# Substitutions in a minibinder against a GCN5 family acetyltransferase

The target is a GCN5 family acetyltransferase from Alphaproteobacteria.

Target sequence: MSLLPEDQITIRNVEDADIASIQEIYADEVLHGVSSWEEIPPDQAEMLNRKNGVVGGGYPYRVAVQDDRVVGYAYASSYRPRPGYRFTVENSIYIHKDARGSGLGRLLLKDLINQCEIRGYRQMIAVIGDSENLPSIAFHQKMGFELAGTIKSIGFKFGRWMDSVLMQRPLNDGSNSLPE

Starting binder: MSDFVRFTRNNTFRFRGVRFRLDIPDGDLASRIIEYFLEDFYREGLISREEYEERIRQLRERR

Modelled complex:
């Protein structure tokens, strides 16, 4: 028996069975992180409902799985509901704390970007809380996002005001051609 | 110790000691996404020009 089996992470479409693991990752961020401005973790039923909304809207929802456990997930969603925004998506990405630093976030977001480009989207927005979340800002910069702006003091969590940092990258030809 | 990406199959590669597999059910979509990964890796200096060109050739020979 080998004591050093090769680690393998599979990036694939989300399944309902993944929701328990996804909920655990998100709940930890809700309770301890600044990337979610919720204060009470949603339960599995609500997380399933949110997943169904994303998938039902035709957006990609991808999971990274290691040893049958979700170690990260990412999805795209509408940036805003009005029809003029229909070529713009917002990304959401969450990595299990034990899987950070492995390059997983880079690959998972790259996969999501490609999934959105194939679908014909033209802009991707990252909404990053807080402005002191320098690792997330640097991560998105390396992935081709540029700072679009900082909306100061519009979030409140852990007894303090937080900024919303908006970052943007083109998808496909961006604004350089008309969409079909 | 290397940051280089090494493919073992068209949808499977090693990066920083971890083996990644991209599971995309639609074969035509999978090919297009894998090409995007190869282009990005090449642009970032994570694979050589020779590896990039060989992998693109192998991907297109799946028929």

Every structure and outcome described here is a computed prediction, not a measurement.

Mutant 1. With R19H+I33T, predicted affinity falls. H19 keeps the backbone hydrogen bonds that pair the binder's third strand with target D7 and I9, but loses arginine's hydrogen bond to target Q8. On the binder's helix, I33 packs against target N114, Q115 and I118, whereas T33 only hydrogen-bonds to N114. The lost packing is a plausible cost, and the starting design remains the incumbent.

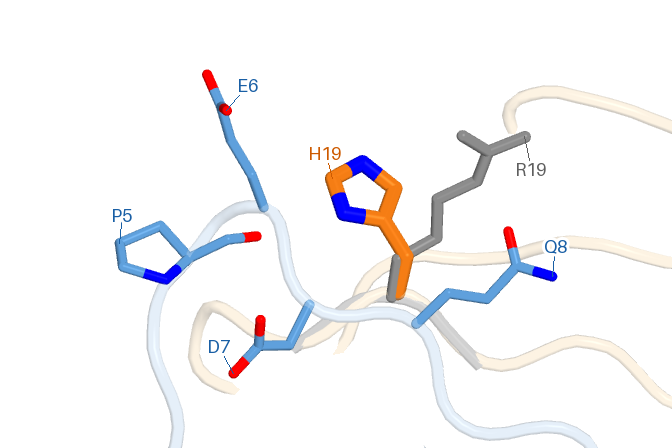
R19H beside target P5, E6, D7 and Q8, with the old side chain gray, the new one orange and target residues blue. In every panel, a dashed line is a polar contact in that particular model; a bond that most other predictions lack is treated as absent in the text.

Mutant 2. F37N+E44Q makes predicted affinity fall sharply, and no reliable binding arrangement emerges. In the incumbent's helix, F37 lies against target K110 and D111, while E44 forms salt bridges with target R106 and K110. The mutant gives up both an aromatic surface and a charge, so their effects cannot be separated.

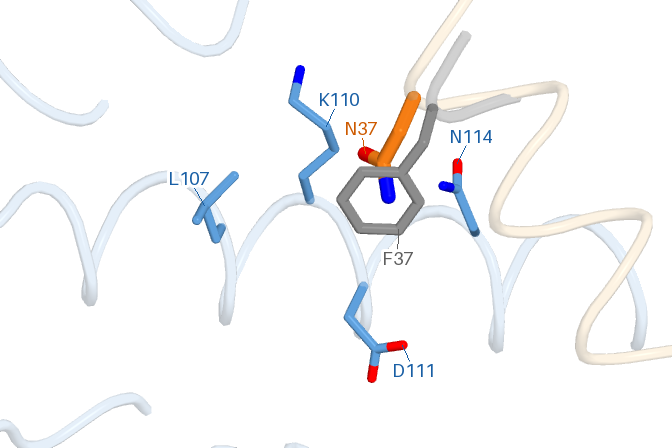
F37N, overlaid on the incumbent's pose, with target L107, K110, D111 and N114.

Mutant 3. Predicted affinity falls for I24V+E44D. Binder loop position 24 only grazes target R62 and Q115 with either side chain. D44, one carbon shorter than glutamate, keeps the salt bridge to target R106 but loses the one to K110. Binder R19 and R21 also lose hydrogen bonds to target Q8 and T10, so the cause may be spread across the interface.

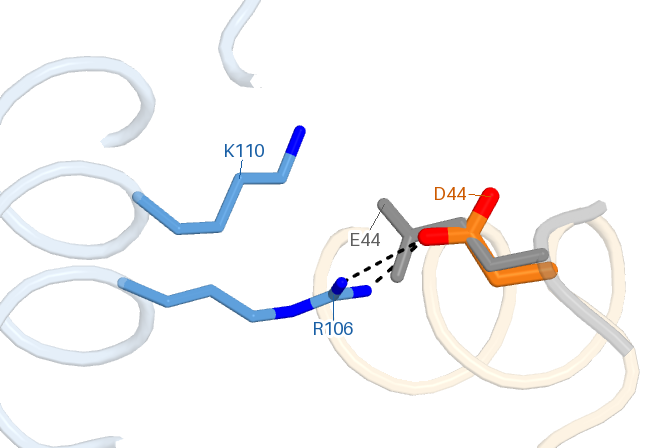
E44D with target R106 and K110.

Mutant 4. F20R+R32M brings a large fall in predicted affinity, with no dependable placement of the binder. In the incumbent, F20 sits among target I9, L104 and L107, and R32 rests on target I118. Putting a charge into that hydrophobic cluster is the likelier problem, although R32M may contribute.

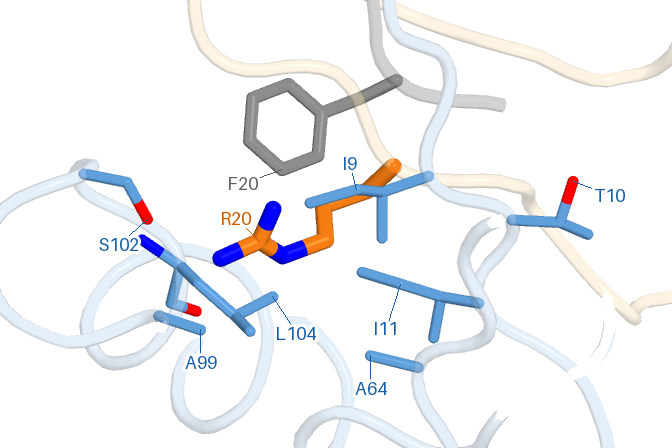
F20R, overlaid on the incumbent's pose, near target I9, I11 and L104.

Mutant 5. With T12V+F20W, predicted affinity rises, and this mutant becomes the incumbent. Binder position 12, on the second strand, has no lasting target contact before or after. W20 keeps phenylalanine's contacts with target I9, L104 and L107 and adds I11. The larger ring probably fills this hydrophobic site better, though V12 could help by favoring the strand conformation. The gain comes despite binder R19 and R21 losing hydrogen bonds to target Q8 and T10.

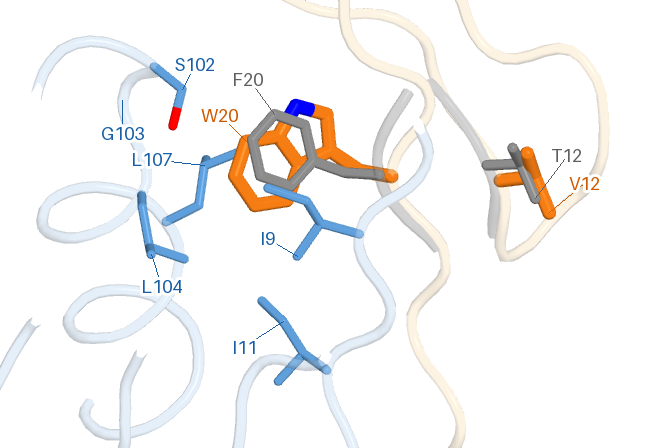
F20W, from T12V+F20W, with target I9, I11, L104 and L107.

Mutant 6. Predicted affinity falls steeply with R21H+I33R. R21 makes backbone hydrogen bonds to target I9 and I11, while H21 keeps the I11 pairing and moves toward target R12 and R62. R33 gains a hydrogen bond to target N114 and a salt bridge to E117, but leaves Q115. The whole binder shifts, and its F13 and F15 come off target L107. The new polar contacts apparently cannot make up for the displaced packing.

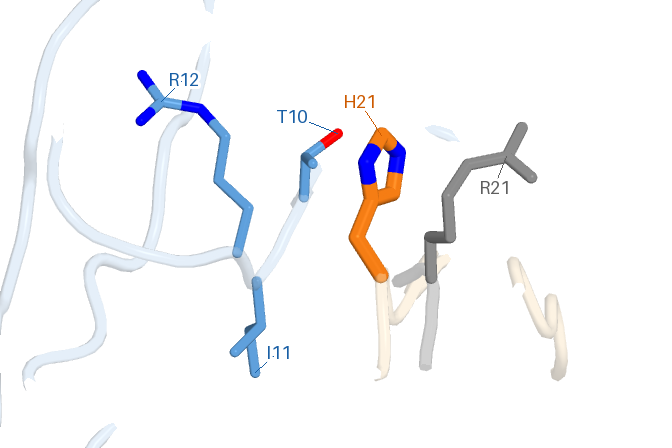
R21H with target T10, I11 and R12, the old binder overlaid on the new pose.

Mutant 7. D23E+L29A raises predicted affinity. Like D23, E23 hydrogen-bonds through its backbone to target I11 and R62 and packs against target R12, but its longer side chain also reaches target T10. In the binder's helix, A29 retains little of leucine's contact with target I118, so that contact seems dispensable. Either substitution could supply the gain, and both join V12 and W20 in the incumbent.

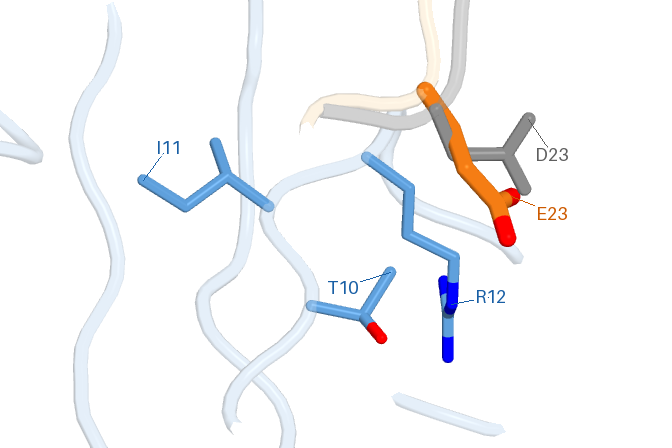
D23E with target T10, I11 and R12.

Mutant 8. For T8V+D40E, predicted affinity falls a long way, and the binder's position becomes uncertain. Binder T8, on the first strand, has no persistent target contact, whereas D40 packs against target K110 and forms a salt bridge with it. Glutamate preserves the charge, so its extra length or an effect of V8 on the fold may be responsible.

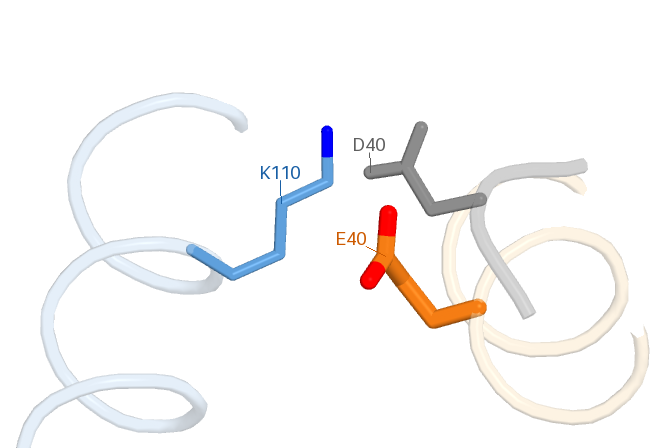
D40E, overlaid on the incumbent's pose, with target K110.

Mutant 9. Y36F+D40E causes a large fall in predicted affinity. Binder Y36 lies against target N114, and F36 adds K110 and I113. E40 keeps both its packing and its salt bridge with target K110. Elsewhere, binder V18, E23 and I33 lose contact with target Q8, T10 and Q115, respectively. The local contacts do not explain the fall, but its recurrence casts suspicion on D40E.

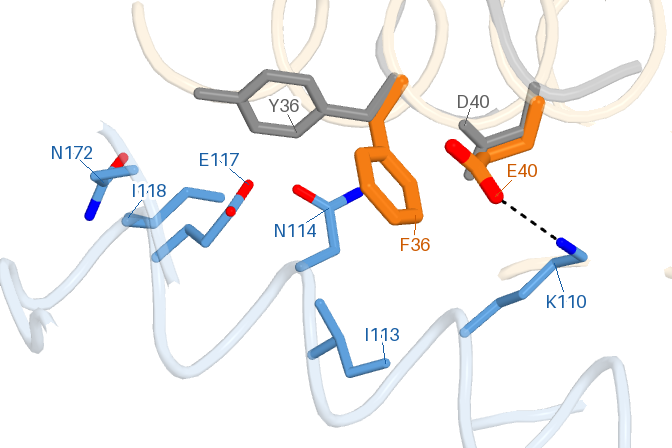
Y36F+D40E with target K110, I113, N114 and I118.

Mutant 10. Predicted affinity falls heavily with F13W+I33V, leaving no trustworthy model of the complex. In the incumbent, F13 covers target L107 and I33 spans target N114, Q115 and I118. Both replacements are hydrophobic, which suggests that shape matters too: tryptophan may crowd its site, or valine may underfill its own.

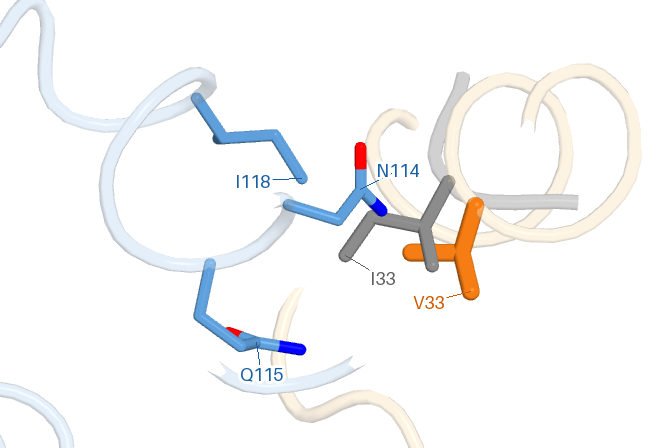
I33V with target N114, Q115 and I118.

Mutant 11. R16V+R21Y sends predicted affinity sharply down, and the binder finds no convincing placement. Binder R16 sits in a loop near target R106, so replacing it should remove a repulsion. Any such benefit is outweighed, perhaps because valine suits the turn poorly or because tyrosine disturbs the strand where R21 rests on target T10.

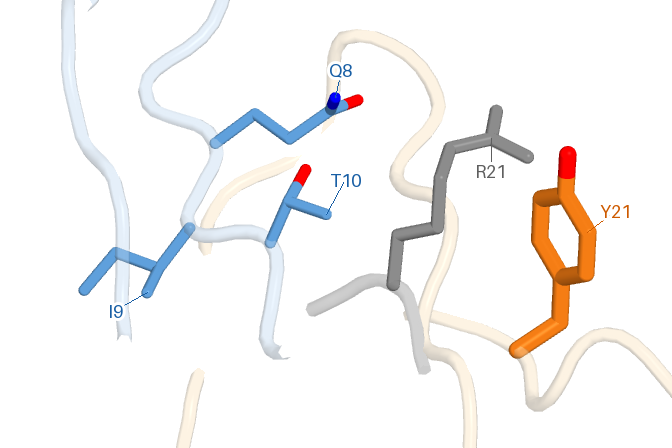
R21Y, overlaid on the incumbent's pose, with target Q8, I9 and T10.

Mutant 12. With R21K+P25T, predicted affinity falls greatly. K21 preserves the charge and the backbone pairing with target I9 and I11, but no longer packs on T10. Binder position 25 only brushes target N13 either way, though losing proline may loosen the loop. Binder E23 also loses its backbone hydrogen bond to target R62, and V18 leaves target Q8, suggesting a less snug strand.

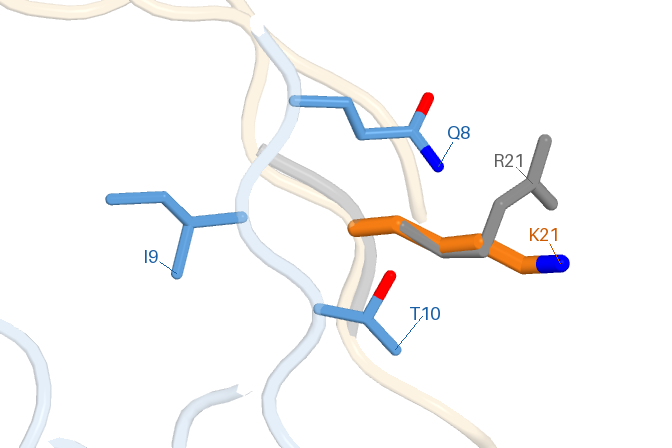
R21K with target Q8, I9 and T10.

Mutant 13. Y36F+L46D lowers predicted affinity. F36 keeps the contact with target N114 and adds I118. Binder loop residue L46 scarcely reaches target R106, whereas D46 forms a salt bridge with it. However, binder E44 loses its own bridge to R106, and D40 loses its bridge to target K110. The extra acid seems to disrupt more charge pairing than it adds.

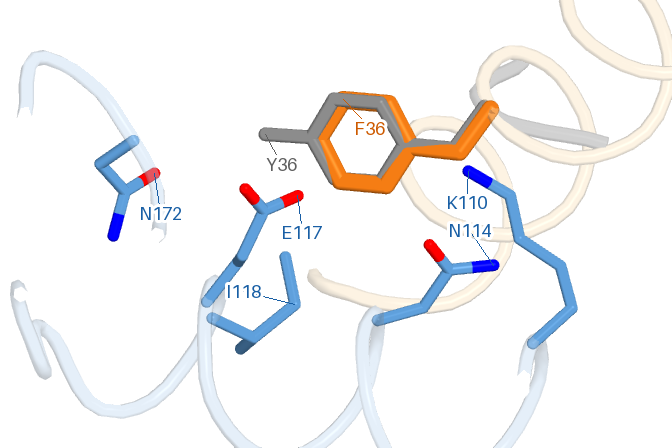
Y36F with target K110, N114, E117 and I118.

Mutant 14. A large fall in predicted affinity follows I33N+D40Q. N33 trades isoleucine's packing for hydrogen bonds to target N114 and Q115, leaving I118 behind. Q40 still lies against target K110 but, being neutral, cannot form the salt bridge. Binder R14 also loses its bridge to target E6. As in mutant 1, hydrogen bonding at position 33 looks like a poor replacement for nonpolar bulk.

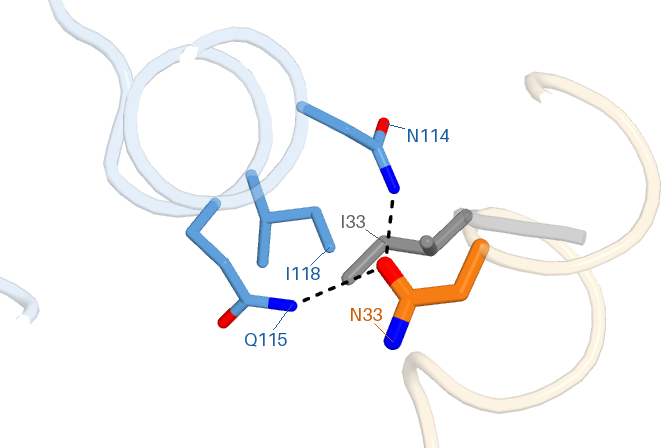
I33N with target N114, Q115 and I118.

Mutant 15. F37Q+L46Y produces a steep fall in predicted affinity and no credible binding mode. Binder L46 has only marginal contact with target R106, while F37 packs against target K110 and D111. Together with mutant 2, this suggests that an amide cannot replace the ring, which can lie along the nonpolar part of lysine's side chain.

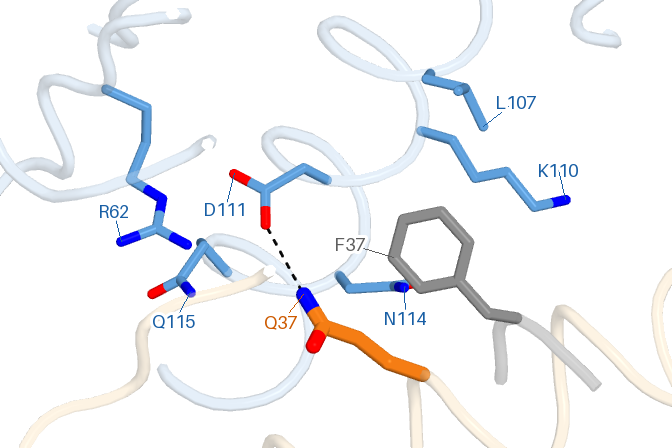
F37Q, overlaid on the incumbent's pose, with target L107, K110, D111 and N114.

Mutant 16. Predicted affinity falls markedly for W20Y+I33S. Y20 still touches target I9 and L107 but loses I11 and L104. S33 replaces isoleucine's packing with a hydrogen bond to target Q115, and neighboring binder R32 comes off target I118. Both the strand and the helix lose nonpolar contact, so both substitutions may contribute.

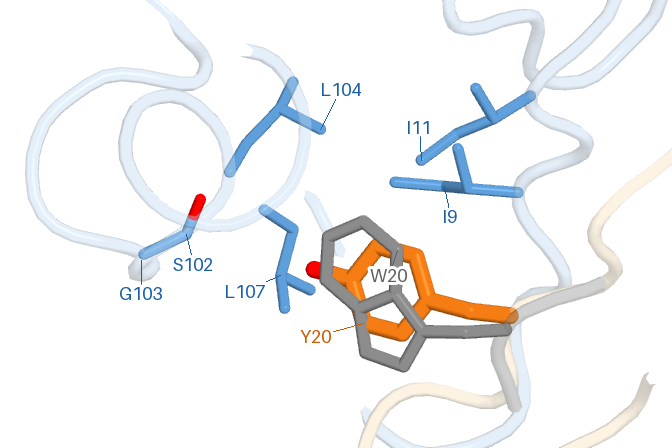
W20Y with target I9, I11, L104 and L107.

Mutant 17. V18I+E44N leaves predicted affinity about the same, and the incumbent stays. I18 adds target D7 to valine's contacts with Q8 and I9. N44 gives up the salt bridge to target R106, but binder D40 switches from K110 to R106, and Y36 gains target I118. These adjustments may offset the loss, so the charge at position 44 appears negotiable.

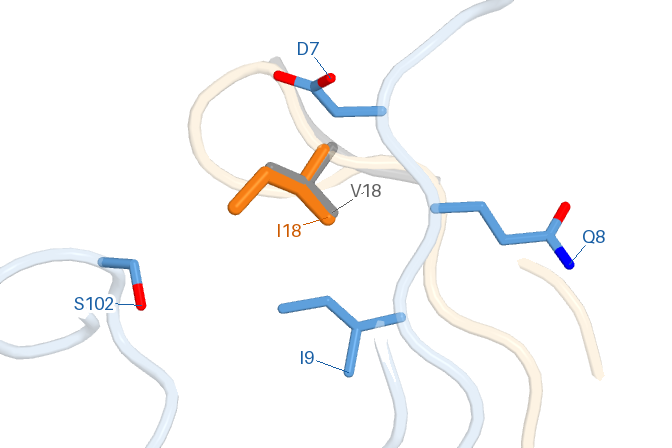
V18I with target D7, Q8, I9 and S102.

Mutant 18. With R16Y+F37Q, predicted affinity falls sharply, and the binder cannot be placed reliably. Y16 removes the positive charge near target R106, while Q37 removes the ring that lies against target K110 and D111. F37Q also appears in mutant 15, making it the stronger suspect, although neither substitution is tested alone.

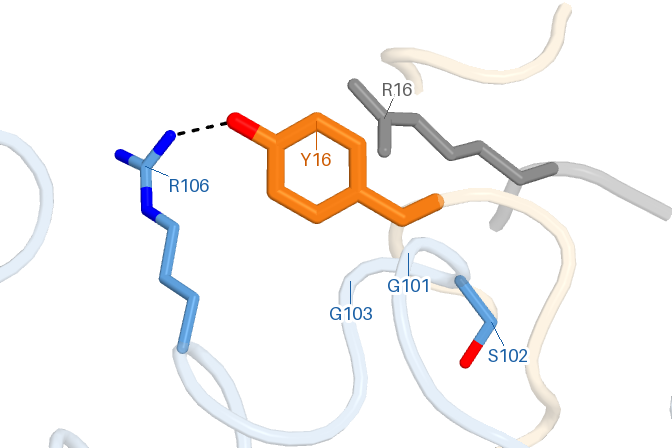
R16Y with target G101, S102, G103 and R106.

The best design overall is mutant 7, which carries T12V+F20W+D23E+L29A. It has higher predicted affinity than the starting binder and a confidently modelled interface.

Final binder: MSDFVRFTRNNVFRFRGVRWRLEIPDGDAASRIIEYFLEDFYREGLISREEYEERIRQLRERR

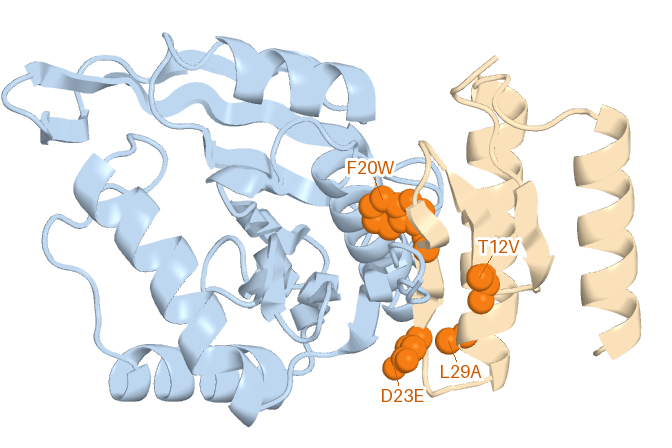
The final complex, with the target pale blue, the binder pale orange and side chains that differ from the start as orange spheres.

For this target, the predictions favor a binder strand whose positions 19, 21 and 23 pair through the backbone with target D7, I9 and I11. Arginine at 21 and glutamate at 23 both rest on target T10. Position 20 is best served by a large hydrophobic ring, with tryptophan reaching target I9, I11, L104 and L107, while binder F13 and F15 also cover L107.

On the binder's helix, the predictions favor isoleucine at 33 against target N114, Q115 and I118, tyrosine at 36 against N114, phenylalanine at 37 against K110 and D111, and aspartate at 40 near K110 and R106. Position 29 can be small, and position 44 can lose its charge in at least one combination.

They disfavor arginine or tyrosine at 20, smaller or polar residues at 33, amides at 37, and replacing R21 or D40 even conservatively. Because every mutant carries two substitutions, these preferences are inferences, but added polar contacts repeatedly fail to make up for lost packing in the modelled complexes.